Student: The target is a Fido domain-containing protein from Methanosarcina: MFEYLIKESNTIFENAAIIVYTIVAKHPFFNGNKRTGYEAMNFVIEDAGYKFTSTDKEMIEFIIRVATTENEMSIEEIKEWIIRHTERT

The starting minibinder is: MRVEKVAPGESLTIRLSDGDSIELRNLSADEDDPKFEVLIKLPDRGRSIRLRFPADDAFDLRQTQREVE

Modelled complex:
Amino acid sequence: MFEYLIKESNTIFENAAIIVYTIVAKHPFFNGNKRTGYEAMNFVIEDAGYKFTSTDKEMIEFIIRVATTENEMSIEEIKEWIIRHTERT
Amino acid sequence: MRVEKVAPGESLTIRLSDGDSIELRNLSADEDDPKFEVLIKLPDRGRSIRLRFPADDAFDLRQTQREVE
Repeated sequence: MFEYLIKESNTIFENAAIIVYTIVAKHPFFNGNKRTGYEAMNFVIEDAGYKFTSTDKEMIEFIIRVATTENEMSIEEIKEWIIRHTERT
Repeated sequence: MRVEKVAPGESLTIRLSDGDSIELRNLSADEDDPKFEVLIKLPDRGRSIRLRFPADDAFDLRQTQREVE
């Protein structure tokens, strides 16, 4: 039981990190990448039964940080941020 | 990770863990109401979720439009 739940949680946070990284950091669209990436990430997290504990300011700063190309965040750093700022609902 | 630009009328599928995927669609060829669309496919949960956004750079956490399918 616990091993299954732990594995599912890691997959969800990894997926959320890949989504926000791919859309926000790699800019597949001409514009709207920050909004699109945030919304997809947030939906995947909420659909899995979690919620962000971050303030709006913290989330905006995170998304801007993900979008920053100098000293780019890794997928692992993004995943760790998401884990620290979410909790089960 | 290498990601190509998604031009109007094009789409890109990103494969996630465990067979999940996300499809990015550029619907901005419709000049009257240009949109970007994200289709999240979660086959283990039997779910497919479609999110649509205006094709702009506005970022406002309080005015998010969501559509779940």

Tutor: Every structure and outcome here is a computed prediction, not a laboratory measurement.

Student: The first trial swaps binder I22, on strand 2, in a starting design with no reliable pose. Any binding benefit from I22M?

Tutor: Yes, a large predicted benefit. Methionine settles against target I19, T22 and I23, probably because its flexible, nonpolar chain fits that helical surface. This becomes the parent sequence, the best design so far.

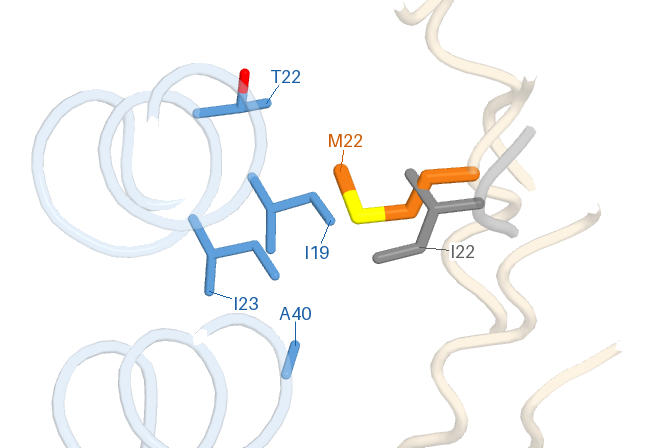
I22M, with the old side chain gray, the new one orange, and target I19, T22, I23 and A40 blue. These views use one predicted model apiece and draw its polar contacts as dashes; some don't hold up in repeat predictions, and the text doesn't count them.

Student: Binder loop residue F59 contacts target K34, R35 and I63, while binder Q63 has no stable partner. With F59Q and Q63L, is binding tightened or loosened?

Tutor: Tightened, by the look of the prediction, and both swaps are kept. Binder Q59 has no lasting contact, L63 grazes target R35, and binder L61 leaves target Y38 and M59. These contacts don't explain the gain.

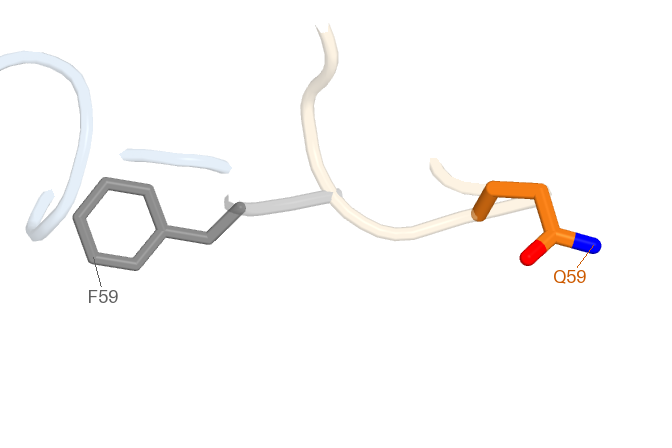
F59Q, with the old binder overlaid on the new pose and no target residue near enough to draw.

Student: Binder K35, on strand 3, has no regular contact with the target. Verdict on K35R?

Tutor: Predicted neutral, so the parent sequence stands. Arginine keeps the charge and also finds no partner, which may be why little changes, though binder R47 stops packing against target D47.

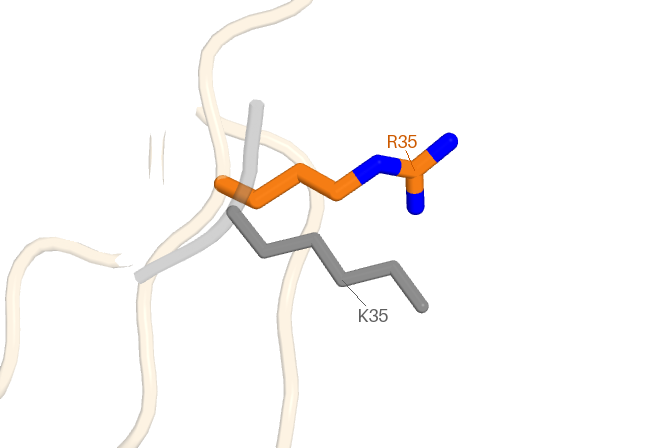
K35R, with no target residue near enough to draw.

Student: Binder L16, on strand 1, rests against target N15, I18 and I19. Is binding preserved with L16M?

Tutor: No, predicted binding is greatly reduced. Methionine reaches the same residues, but binder S17 loses its contact with target E14. Leucine's branched shape may matter here as well as its nonpolar character.

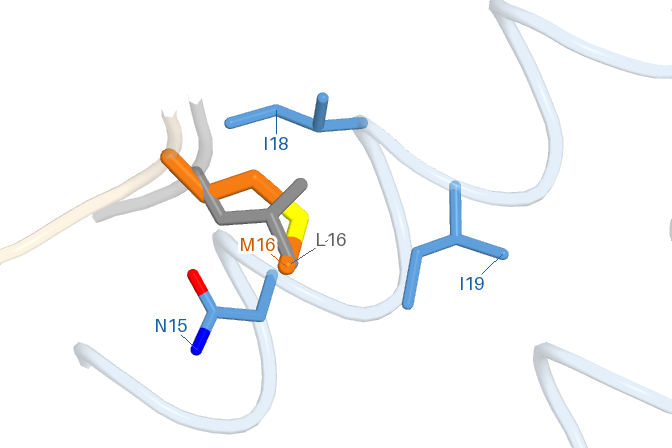
L16M beside target N15, I18 and I19.

Student: Binder R15 brushes target I18, binder P54 brushes target N31, and binder L39 has no stable contact. Do R15P, L39I and P54H, all in strands, make a weaker binder?

Tutor: No, a stronger one is predicted, and all three join the parent sequence. Only P15 touches the target, lightly, at I18. Binder V3, K5 and S28 gain packing against target T22, P28 and F30 respectively, while binder K5 and V6 lose other contacts with that target loop. The readjustment may help, but no single swap can be credited.

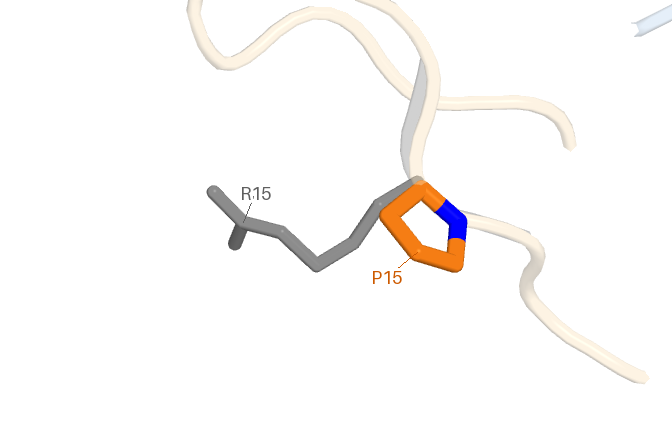
R15P, with no target residue close enough to show.

Student: Binder L24 nestles against target I23, P28 and F29. In the binder's loops, R45 skims target E8 and I12, and L61 meets target G32. Any benefit from L24K, R45M and L61F?

Tutor: None. The set is a severe predicted liability, leaving no reliable pose. Putting lysine's charge into a nonpolar patch is a plausible cause, though the other swaps may contribute.

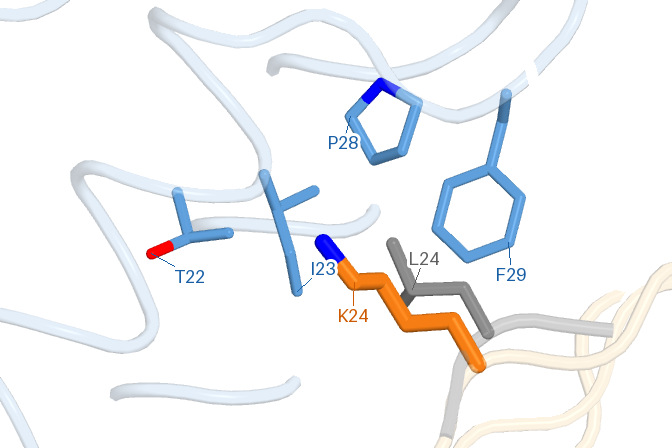
L24K beside target T22, I23, P28 and F29.

Student: On the binder's strands, F36 lies against target F29 and F30, L42 grazes target N15, and I49 contacts target F43 and D47. Do F36N, L42R and I49T tighten or loosen binding?

Tutor: They loosen it sharply, as modelled. Binder N36 keeps target F29 and hydrogen-bonds to target T36 and the N31 backbone. Binder R42 forms a salt bridge with target D47, and binder T49 retains only target F43. The new polar links apparently cannot make up for lost hydrophobic packing.

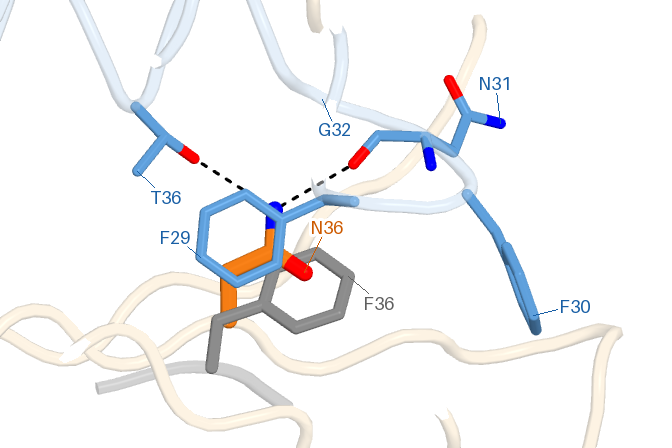
F36N among target F29, F30, N31, G32 and T36.

Student: Binder loop residue E4 just reaches target P28. Verdict on E4Y?

Tutor: Neutral in the prediction, and not kept. Tyrosine lies against target T22 and K26, but binder V3 loses those same partners, so the swap seems mostly to trade contacts.

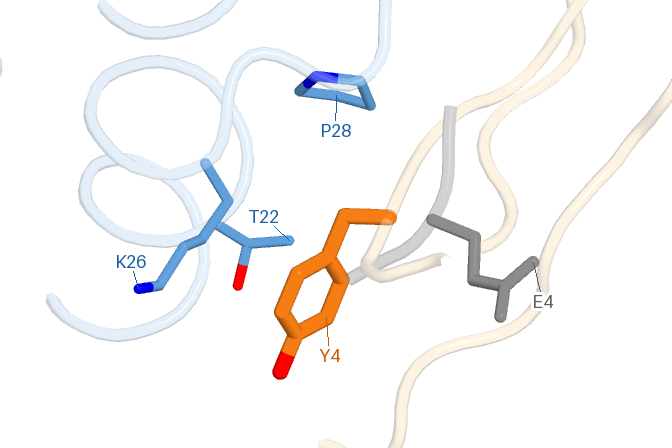
E4Y beside target T22, K26 and P28.

Student: Binder loop residue E31 touches target F30, and binder L51, on strand 4, sits against target A40 and F43. Is binding preserved with E31R and L51I?

Tutor: No, predicted binding is reduced. Both positions keep their partners, so the contacts offer no explanation. Either the charge reversal or isoleucine's different branching could be responsible.

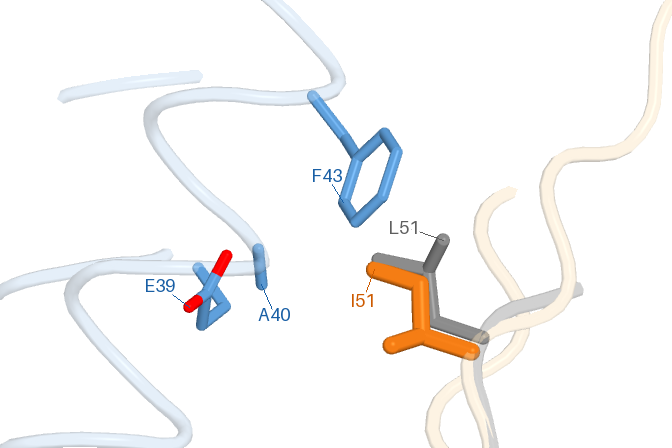
L51I beside target E39, A40 and F43.

Student: Binder S17 contacts target E14 and hydrogen-bonds through its backbone to target N15. Binder E4 grazes target P28, and binder F36 meets target F29 and F30. Do E4V, S17L and F36W make a weaker binder?

Tutor: Yes, much weaker, as computed. Binder L17 keeps serine's contacts and adds target T11, but V4 and W36 have no stable hold on the target. The pose shifts, and binder V3 and K5 lose contacts. Tryptophan may be too bulky, though its effect isn't isolated.

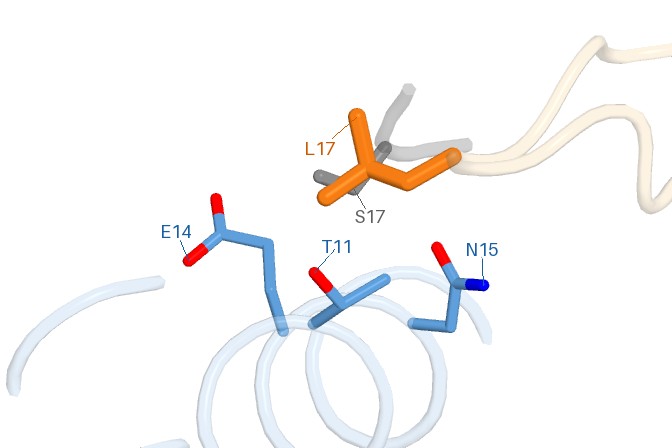
S17L beside target T11, E14 and N15.

Student: Back to binder L16, against target N15, I18 and I19. Any benefit from L16K?

Tutor: None. It's a major predicted liability, and no dependable pose remains. The target's two isoleucines probably make poor neighbours for a charged side chain.

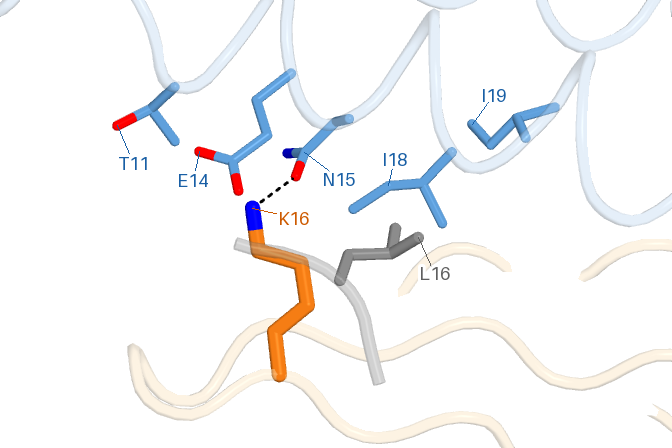
L16K with target T11, E14, N15, I18 and I19.

Student: Binder V38, on strand 3, lightly touches target I23, T36 and A40, and binder L51 contacts target A40 and F43. With V38M and L51V, is binding tightened or loosened?

Tutor: Greatly loosened, going by the prediction. Binder M38 meets target A40 and F43, while binder V51 keeps only target F43, and the pose shifts. Lengthening one side chain while shortening the other may upset the fit against this helix.

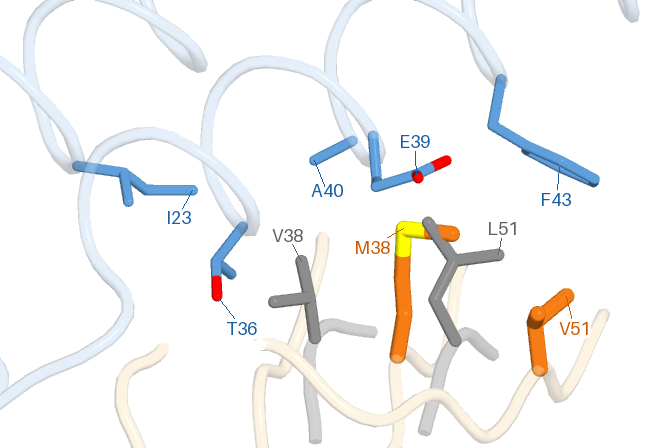
V38M and L51V with target I23, T36, E39, A40 and F43.

Student: Given those light contacts of binder V38, what's the verdict on V38L alone?

Tutor: Predicted neutral, so valine stays. Leucine fits against target I23, F29 and T36, but binder I40 loses target I19, perhaps cancelling the gain.

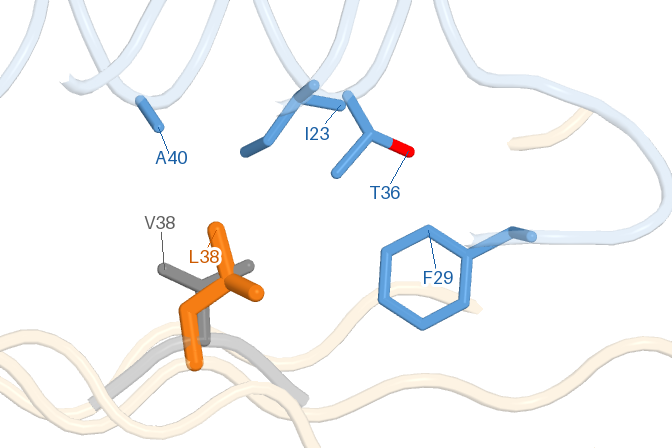
V38L among target I23, F29, T36 and A40.

Student: Binder E31 rests on target F30. Is binding preserved with E31D?

Tutor: Yes, essentially preserved in the prediction, and the parent sequence is unchanged. Aspartate keeps both the charge and that contact, which probably suffices, although binder S28 slips off target F30.

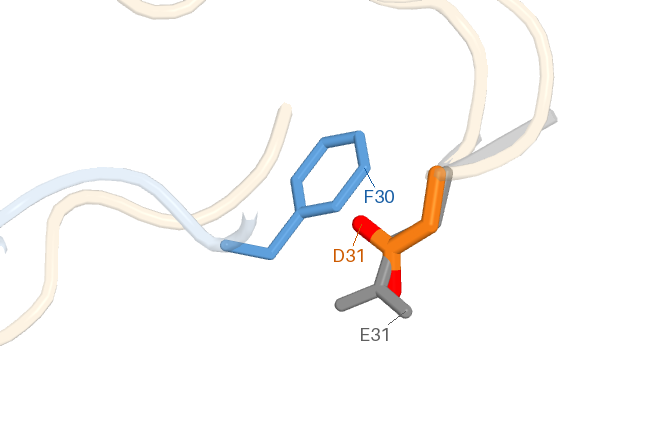
E31D beside target F30.

Student: Binder V6 contacts target F29 and shares a backbone hydrogen bond with target P28. Binder L16 covers target N15, I18 and I19, and binder D30 brushes target F30. Do V6I, L16G and D30E make a weaker binder?

Tutor: Yes, a far weaker one is predicted, with no trustworthy pose. Removing leucine's side chain is the likeliest cause, given the other swaps at binder position 16, but this trial can't separate the three.

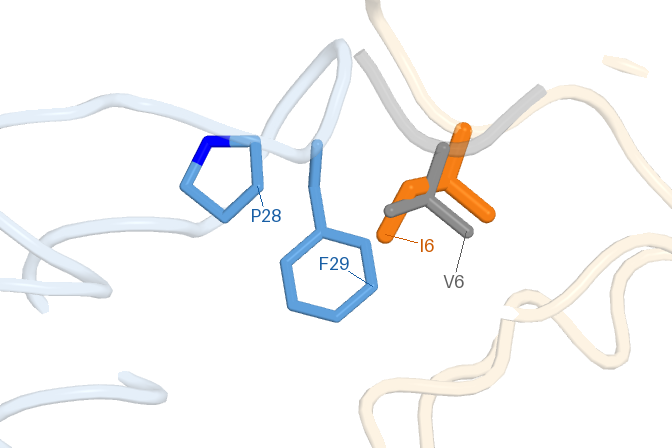
V6I beside target P28 and F29.

Student: Binder loop residue A58 makes no lasting contact with the target. Any benefit from A58G?

Tutor: Yes, a predicted benefit, and the swap is kept. Glycine has no stable partner either, so contacts don't explain it. Its backbone freedom might let the loop settle more easily.

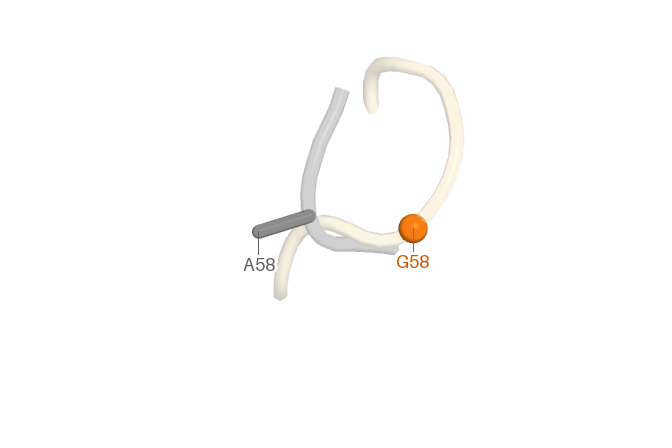
A58G, with no target residue near enough to show.

Student: Which design comes out best overall?

Tutor: The one carrying R15P, I22M, L39I, P54H, A58G, F59Q and Q63L. It fares far better than the start in the predictions and has a confidently modelled interface: MRVEKVAPGESLTIPLSDGDSMELRNLSADEDDPKFEVIIKLPDRGRSIRLRFHADDGQDLRLTQREVE

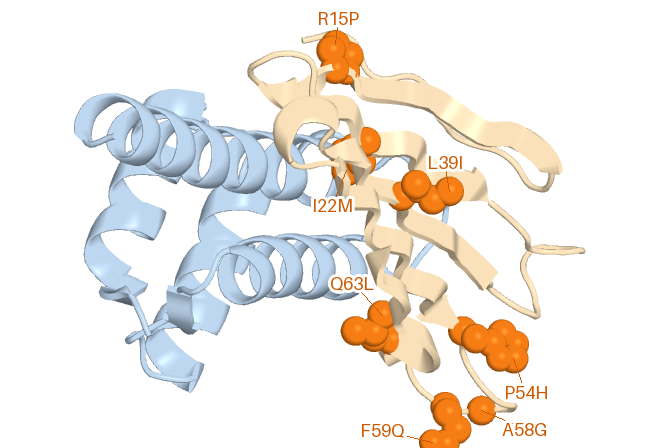
The final complex, with the target pale blue, the binder pale orange, and side chains that differ from the start as orange spheres.

Student: So what does this target want from a binder?

Tutor: The predictions favor nonpolar side chains on strands, laid across the target's helices and its P28 to F30 loop. The clearest cases are binder M22, against target I19, T22 and I23, and binder L16, against target N15, I18 and I19, where even methionine fares badly.

Combined swaps suggest keeping binder L24 by target I23, P28 and F29, binder F36 by the rings of target F29 and F30, and binder I49 and L51 by target F43. Polar links complete the modelled interface: binder D18 and D20 hydrogen-bond to target T11 and N15 respectively, binder R47 pairs with target D47, and the backbones of binder V6 and S17 bond to target P28 and N15.

The predictions tolerate aspartate at binder position 31 and leucine at 38, and favor glycine at 58 despite its lack of contact. They disfavor putting charged or polar side chains into the hydrophobic patches, or resizing the residues that already fill them.